Client: The target is a bacterial luciferase domain-containing protein. What is the site like?

Consultant: It is mostly loops, offering hydrophobic side chains, exposed backbone, a few acidic residues and a cluster of histidines.

Client: The target sequence is: MSNADPVAMPHRPGPRPSTTSTNPHTQLDQQPDDDQPRQYLIGQLIDLPGVVWASSMISVPGARALTLPRGRAQGPPDSFMVDTEFAHLHPAPDHSLHLVLPPTAAKAAIEAGWAEQHPVARLGIIAPGAVMVYAPRDAYEADIAAGLVMASYAYATGAEPPLRSEPGTTPGPEGTA

The starting design, a 63-residue minibinder, is: QSLLTKKEHKERKKVLKIMQENDPKVYKKRFDAFVKYLKDNGLYDPGYTDDDLIDLLTEILNV

Structure prediction before any mutation:
């Protein structure tokens, strides 16, 4: 059993949600009945070092963006959707996220059913690793989504994605790898 | 039809200008891809100025 395994991502249960094929790219079904999973997700992300929460500069009204100060935005330019915005969360009723992942991580999230490529990314107009992460339906799925946001954060800051077993706690690098 | 308020449109233009200043190669790559998208879909007018194209780009970046 390997400590160095990449994110071991279980498959998302059930069929993929319906989404729009153009702008705005929104999730149309399978959202939770209330805001609790979204609030739980935000709680896991609020302590990410250096993240500045703002209104998204490129999404619908009410979308909350995760951005970095210029000095912390050390990832390649293609780790951001625009400027230093690397992720945003859509408001009710959508509750999905957009974020940028390294291509291998984006492929893995898509294959496990948690994400789909943004249609504008497919056109080359934003970062190629830009994906929608489907709205978490409960705390378990919010943990999965948080892990994807943390991978996006690591990409945006110029760090490698973490190999932690438990998201939402103080990251502690393992002494092995 | 615009999906953005006037305020949102203005703010997005500022962000695009910052991108052009800070990451001009990436900005140009994405801008050229946007122009290709317009041409491929019959939405390009050879009379568009760069300012016109930036205005249209802010509409497509409604992600």
């Amino acid at each position: 059993m390997s400590n160095a395994d990449p994110v071991a991502m279980p498959h998302r249960p059930g069929p993929r949600p319906s989404t729009t094929s153009t702008n705005p790219h929104t999730q149309l079904d399978q959202q939770p009945d209330d805001d609790q999973p979204r609030q739980y997700l935000i709680g896991q992300l609020i302590d990410l070092p250096g993240v500045v929460w703002a209104s998204s500069m490129i999404s619908v009204p009410g979308a909350r963006a995760l951005t970095l100060p210029r000095g912390r935005a050390q990832g390649p330019p293609d780790s951001f959707m625009v400027d230093t915005e690397f992720a945003h969360l859509h408001p009710a009723p959508d509750h999905s996220l957009h974020l940028v992942l390294p291509p291998t991580a984006a492929k893995a999230a898509i294959e496990a059913g948690w994400a789909e490529q943004h249609p504008v990314a497919r056109l080359g107009i934003i970062a190629p690793g830009a994906v929608m992460v489907y709205a978490p339906r409960d705390a378990y799925e919010a943990d999965i989504a948080a892990g994807l946001v943390m991978a996006s954060y690591a990409y945006a800051t110029g760090a490698e994605p973490p190999l932690r077993s438990e998201p939402g706690t103080t990251p502690g690098p393992e002494g092995t790898a | 039809q615009s999906l953005l308020t006037k305020k949102e449109h203005k703010e997005r233009k500022k962000v695009l200008k910052i991108m052009q200043e800070n990451d001009p190669k990436v900005y140009k790559k994405r801008f050229d891809a946007f122009v290709k998208y317009l041409k491929d879909n019959g939405l390009y007018d050879p009379g568009y100025t760069d300012d016109d194209l930036i205005d249209l780009l802010t509409e497509i970046l409604n992600v």

What are the comparisons based on?

Consultant: Each edit's effect is inferred from a predicted complex, so structures and outcomes alike are computed rather than measured. Every trial edits the binder's running best and is compared with it.

Client: The first trial changes Asp23 to Asn, in a loop, and Val26 to Gln, in helix 2. What happens?

Consultant: It ranks lower than the start. Both original residues rest against the target's Pro77. Asn23 stays there, but Gln26 leaves to hydrogen-bond with target Asp78. That bond may be a poor trade for nonpolar contact with the proline ring, though either edit could be responsible.

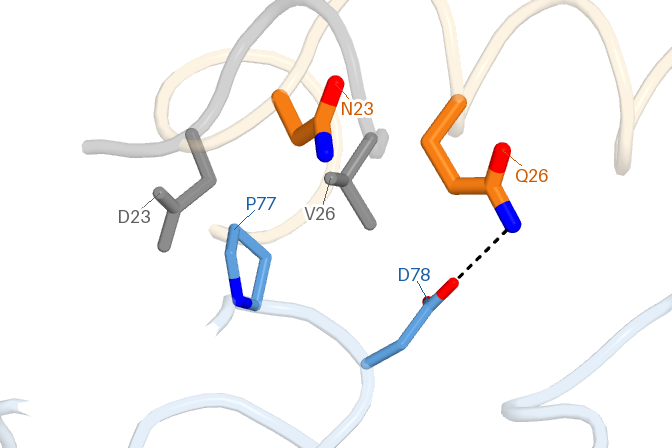
Val26 to Gln and Asp23 to Asn near target Pro77 and Asp78, with old side chains gray, new ones orange and target residues blue. Throughout, dashed lines are the polar contacts of just the one model drawn; only those that persist from model to model count as bonds in the text.

Client: What about Glu8 to Tyr, in helix 1, with Val26 to Phe?

Consultant: The pair is expected to hurt. Glu8 lies against target Pro61 and Val26 against target Pro77, whereas neither aromatic replacement can be placed reliably. The structural cause is therefore uncertain.

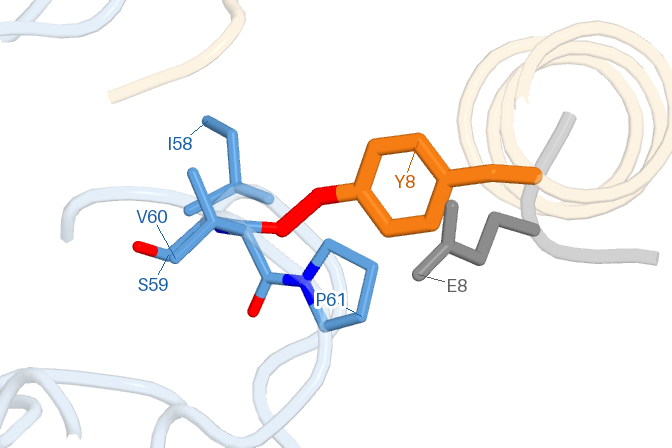
Glu8 to Tyr beside the target's stretch from Ile58 to Pro61.

Client: And Met19 to Trp, in helix 1?

Consultant: The ranking hardly moves. Tryptophan meets target Val82 and Asp83 just as methionine does, while binder Val15 loses touch with that valine. The larger ring finds no new partner.

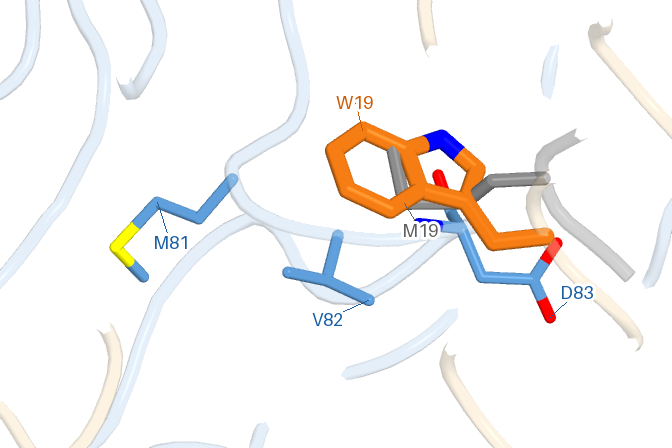
Met19 to Trp with target Met81, Val82 and Asp83.

Client: How does Ile18 to Glu, in the same helix, fare?

Consultant: It is predicted to bind far better and becomes the running best. Isoleucine only grazes target Arg70 and Asp83, and glutamate puts a like charge near that aspartate, which is normally unfavorable. Elsewhere, binder Leu4 gains target Pro61, binder Val15 shifts from target Val82 to Asp83, and binder Arg12 moves a hydrogen bond from the backbone of target Met57 to that of Ser56. Binder Val63 loses a bond to target His98. These contacts do not readily explain so large a gain.

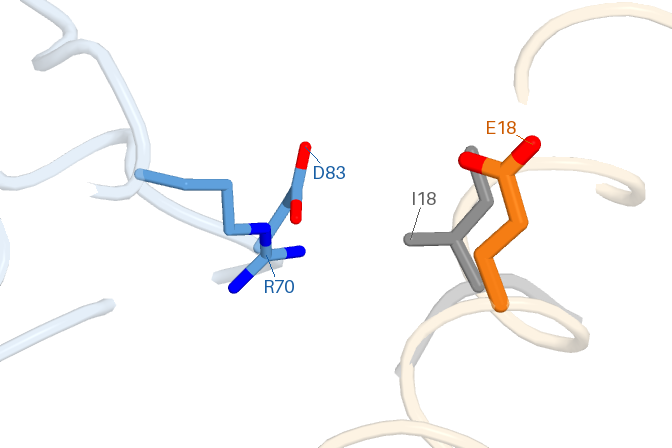
Ile18 to Glu near target Arg70 and Asp83.

Client: What follows from Asp50 to Glu, in helix 3, and Asn62 to Val, in the tail?

Consultant: The predicted effect is positive, and both edits carry forward. Position 50 has no stable partner either way. Asn62 merely skims several target residues, while Val62 settles against target Val60. Binder Leu3 gains target Pro24, and the backbone of binder Val63 bonds to target His25 and His118 while releasing Ser59. A better-seated tail is a plausible reason, although neither edit is tested alone.

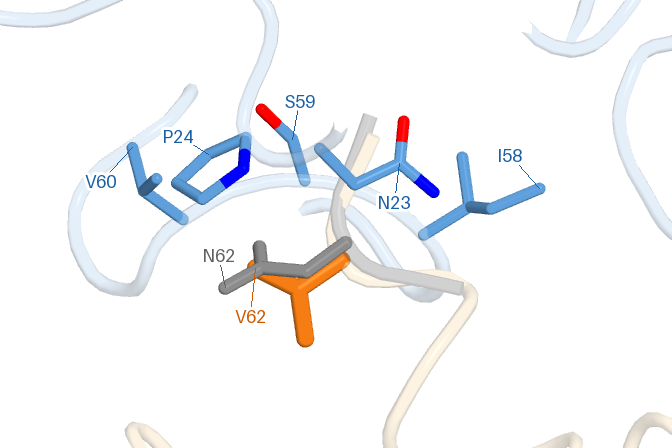
Asn62 to Val among target Asn23, Pro24, Ile58, Ser59 and Val60.

Client: What does Leu3 to Lys do, in the binder's opening loop?

Consultant: It is predicted to impair binding. Leucine covers target Pro24, whereas lysine gives that up and only brushes target Pro61. Binder Val63 also loses target Ile126. The proline probably prefers a nonpolar neighbor to a flexible, charged one.

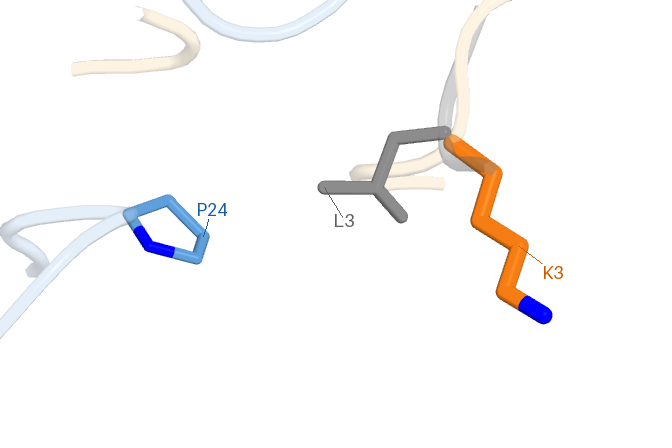
Leu3 to Lys beside target Pro24.

Client: Suppose the edits are Asp23 to Ser and, at the binder's C terminus, Val63 to Leu.

Consultant: That ranks about level with the running best. Ser23 still meets target Pro77. Leu63 keeps valine's packing on target Ile58, His118 and Ile126 and adds Met81 and His88, while one backbone bond switches from target His118 to His98. The extra reach brings the pair no evident advantage.

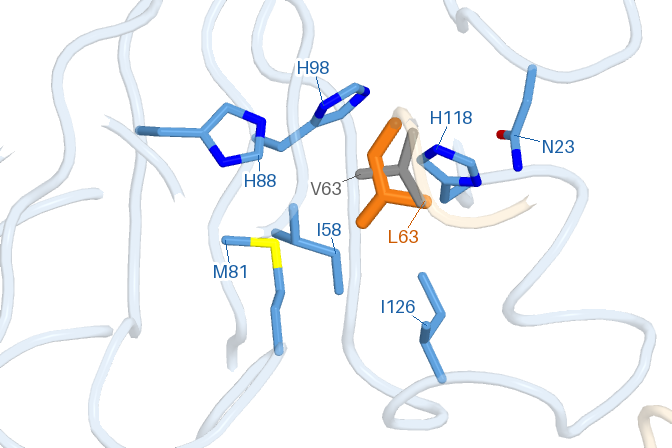
Val63 to Leu amid target Ile58, Met81, His88, His98, His118 and Ile126.

Client: And Asp23 to Ser alone?

Consultant: Little change is expected. Serine makes only faint contact with target Pro77, binder Met19 gains target Val82, and binder Arg12 loses target Ile58. The charge at position 23 seems dispensable, but Asp23 stays.

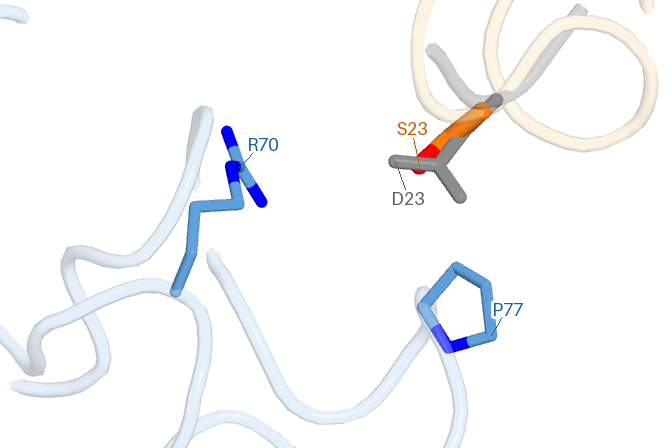
Asp23 to Ser near target Arg70 and Pro77.

Client: How about Leu16 to Phe, in helix 1, with Ile60 to Phe, in helix 3?

Consultant: Together they are predicted to improve binding, and both join the running best. Leu16 scarcely reaches target Val82, but Phe16 sits against it. Phe60 keeps the backbone bond to target Asn23 and packs against target Val120 and Ile125, contacts that Ile60 makes in the start but lacks by this stage. Binder Met19 gains target Val82 and Asp83, and binder Val62 gains target Ser59.

In exchange, binder Lys29 loses a salt bridge to target Asp78, and binder Arg30 its bonds to the backbone of target Phe80 and Met81. Added hydrophobic contact may outweigh those losses, but the credit belongs to the pair.

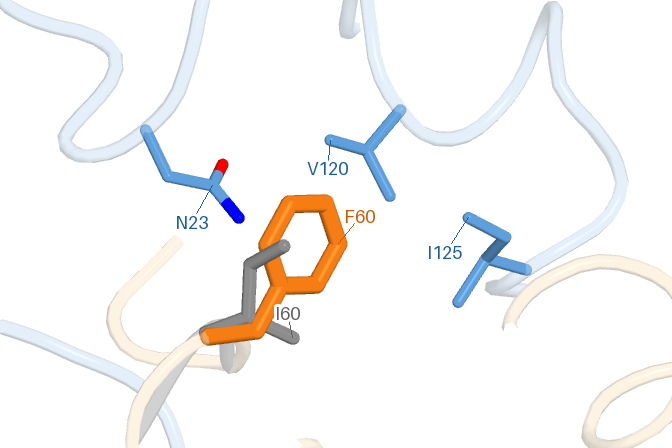
Ile60 to Phe with target Asn23, Val120 and Ile125.

Client: What comes of Glu11 to Tyr, in helix 1?

Consultant: The predicted effect is neutral, so Glu11 remains. Tyrosine leans on target Met57, which glutamate hardly reaches. Binder Arg12 gains a bond to that methionine's backbone, and binder Val63 meets target Asn23. More contacts do not necessarily raise the ranking.

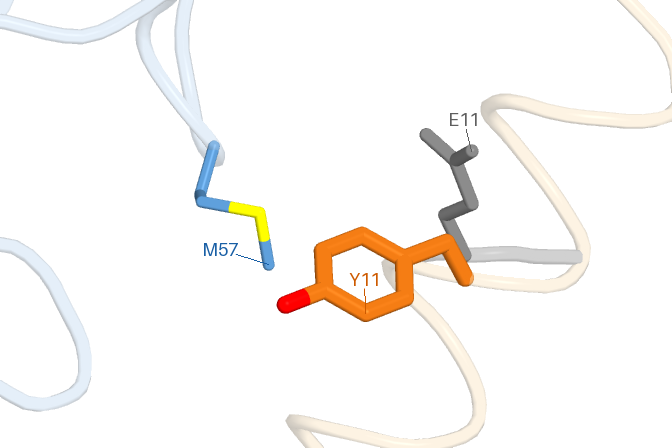
Glu11 to Tyr beside target Met57.

Client: In the tail, what about Leu61 to Trp with Val63 to Gln?

Consultant: This variant is predicted to bind worse. Trp61 retains leucine's contact with target Ile58, extends to Ile125 and Ile126, and bonds to the Ile125 backbone. Gln63 hydrogen-bonds with target His90 and His118 but loses valine's backbone pairing with target His25. Binder Val15 and Val62 also let go of target Asp83 and Ser59, respectively. The bulky indole may disturb the tail's fit.

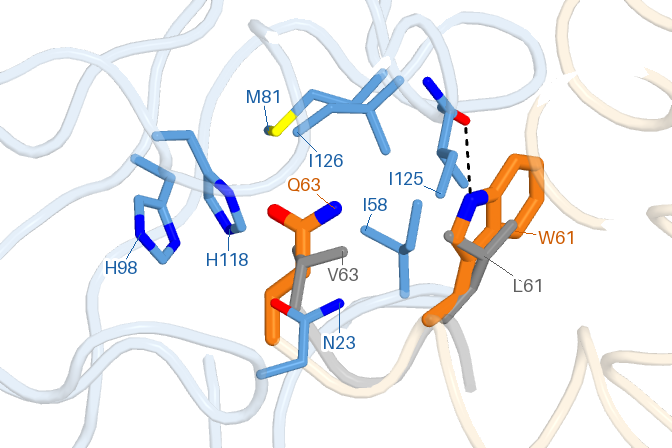
Val63 to Gln and Leu61 to Trp among target Ile58, His98, His118, Ile125 and Ile126.

Client: What does Val63 to Gln do by itself?

Consultant: It ranks about the same as the running best and is not kept. Like valine, glutamine contacts target Ile58 and His118. The His25 pairing again disappears, as does binder Val62's contact with target Ser59. Since those losses are tolerated here, the previous drop points to Trp61, alone or in combination.

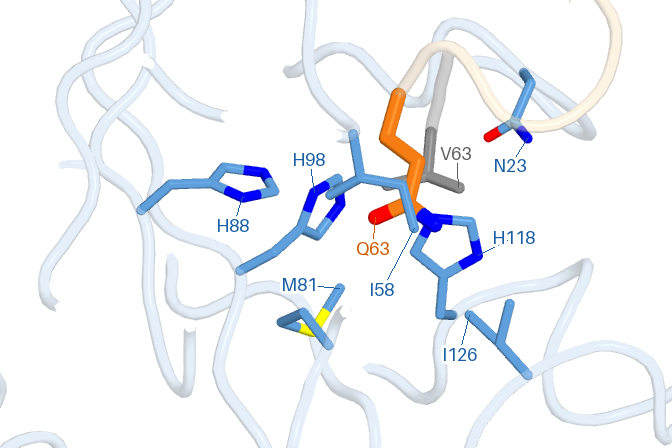
Val63 to Gln amid target Ile58, Met81, His88, His98 and His118.

Client: And Met19 to Gln?

Consultant: No real difference is predicted. Glutamine largely withdraws from methionine's partners, target Val82 and Asp83. Binder Val15 loses target Met57, while binder Arg12 gains a bond to its backbone. With tryptophan also neutral earlier, position 19 looks permissive. Methionine stays.

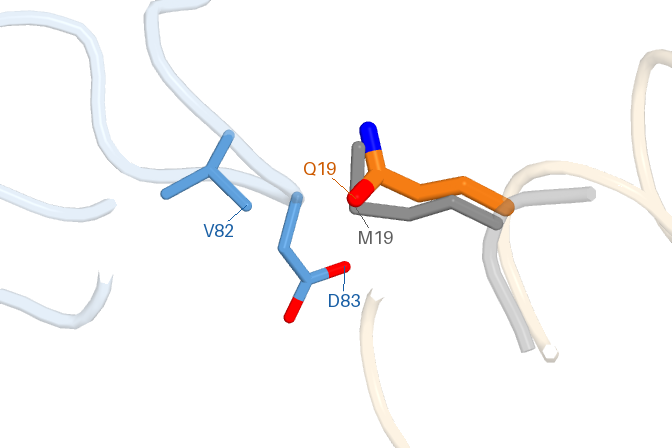
Met19 to Gln near target Val82 and Asp83.

Client: How do Glu8 to Arg and Leu61 to Val compare?

Consultant: That pair ranks far lower. Glu8 by now only brushes target Pro61, while Arg8 bonds to the backbone of target Ser56 and Ser59, and binder Arg12 shifts from target Ser56 to Met57. Val61 still touches target Ile58, and binder Val63 gains backbone bonds, but binder Tyr37 loses target Ile125 and binder Val62 loses target Val60. Competition between the arginines or a shorter side chain at 61 could be responsible, and this trial cannot separate them.

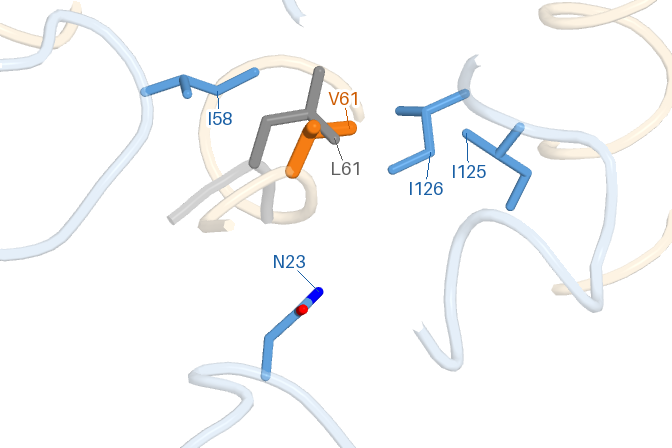
Leu61 to Val with target Asn23, Ile58, Ile125 and Ile126.

Client: What about Arg30 to Ser, in helix 2, with Val62 to Tyr?

Consultant: The predicted effect is negative. Arg30 forms a salt bridge with target Asp78 and lies along target Ile125 and Ile126, whereas the short serine only bonds to the Ile125 backbone. Tyr62 abandons target Ser59 and Val60 for Pro24. Binder Asp23, Tyr37 and Val63 lose their respective links to target Pro77, Ile125 and His25. Either edit could plausibly account for the decline.

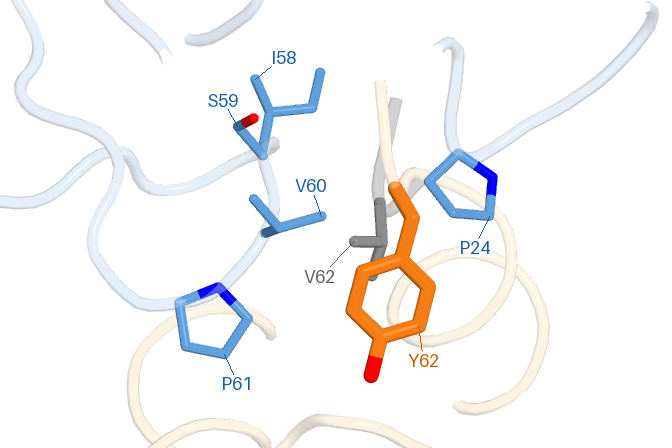
Val62 to Tyr near target Pro24 and the stretch from Ile58 to Pro61.

Client: And Glu8 to Tyr with Glu11 to Val?

Consultant: These are expected to hurt. Position 11 stays at the fringe of target Met57. Tyr8 trades a glancing contact with target Pro61 for a bond to the backbone of target Ser56. Binder Arg12 loses its bonds to target Ser56 and Ser59 and gains one to Met57, which binder Val15 no longer touches. As with Arg8, the new residue may intrude on Arg12's site, though position 8 is never edited alone.

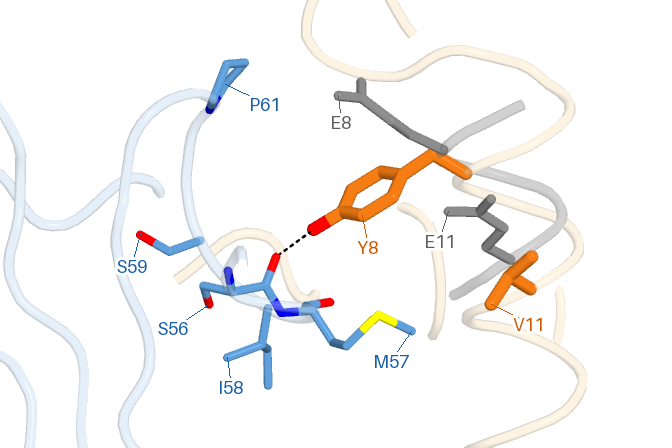
Glu8 to Tyr and Glu11 to Val beside target Ser56, Met57, Ile58, Ser59 and Pro61.

Client: What does Val63 to Asn do?

Consultant: It leaves the ranking essentially unchanged. Asparagine keeps the backbone pairing with target Ile58 and adds side-chain hydrogen bonds to target His88, His98 and His118. The pairing with target His25 goes, along with binder Val62's contact with target Ser59. The new bonds may only repay these losses and the cost of taking an amide out of water.

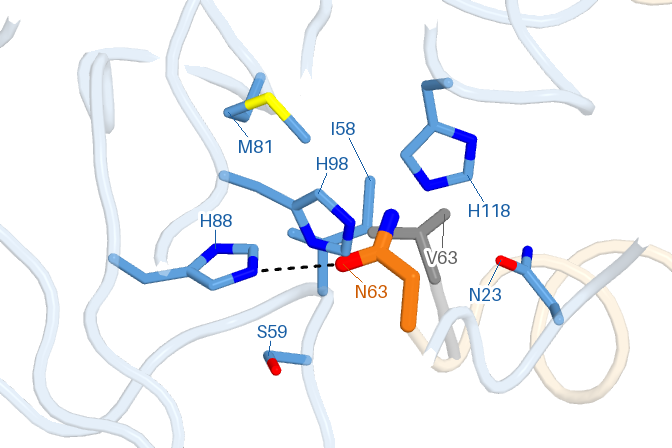
Val63 to Asn among target Ile58, Ser59, His88, His98 and His118.

Client: Which design ranks highest overall?

Consultant: The one carrying Ile18 to Glu, Asp50 to Glu, Asn62 to Val, Leu16 to Phe and Ile60 to Phe. It is predicted to bind far better than the start, with a confidently modelled interface.

Its sequence is: QSLLTKKEHKERKKVFKEMQENDPKVYKKRFDAFVKYLKDNGLYDPGYTEDDLIDLLTEFLVV

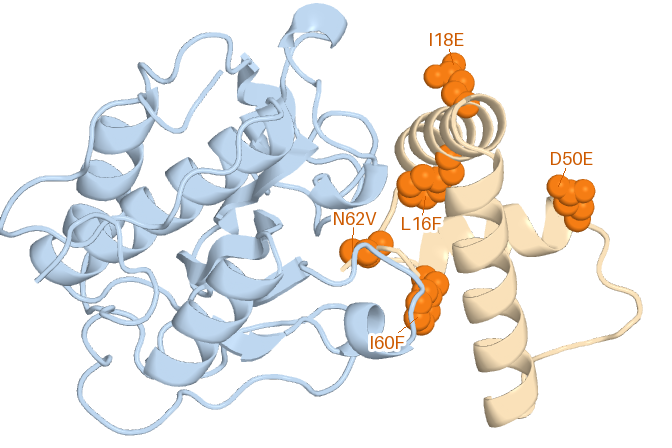
The whole final complex, with the target pale blue, the binder pale orange and side chains that differ from the start as orange spheres.

Client: So what does this target want from a binder?

Consultant: The predictions favor hydrophobic side chains fitted to its nonpolar patches: binder Leu3 on target Pro24, Val26 on target Pro77, Phe16 on target Val82, and Phe60 on target Val120 and Ile125, with binder Phe34 and Tyr37 also covering that isoleucine. In the tail, they favor Leu61 on target Ile58 and a compact Val62 on target Val60.

Two binder arginines supply polar anchors, Arg12 to the backbone of target Ser56 and Ser59, and Arg30 to target Asp78. Glutamate is strongly preferred to isoleucine at binder position 18, for unclear reasons. Position 63 keeps its backbone pairing with target Ile58 throughout and accepts valine, leucine, glutamine or asparagine. Binder positions 11, 19 and 23 also tolerate the single edits tried.

The predictions disfavor lysine at binder position 3. On the weaker evidence of paired edits, they also disfavor tyrosine or arginine at 8, glutamine or phenylalanine at 26, serine at 30, tryptophan or valine at 61, and tyrosine at 62.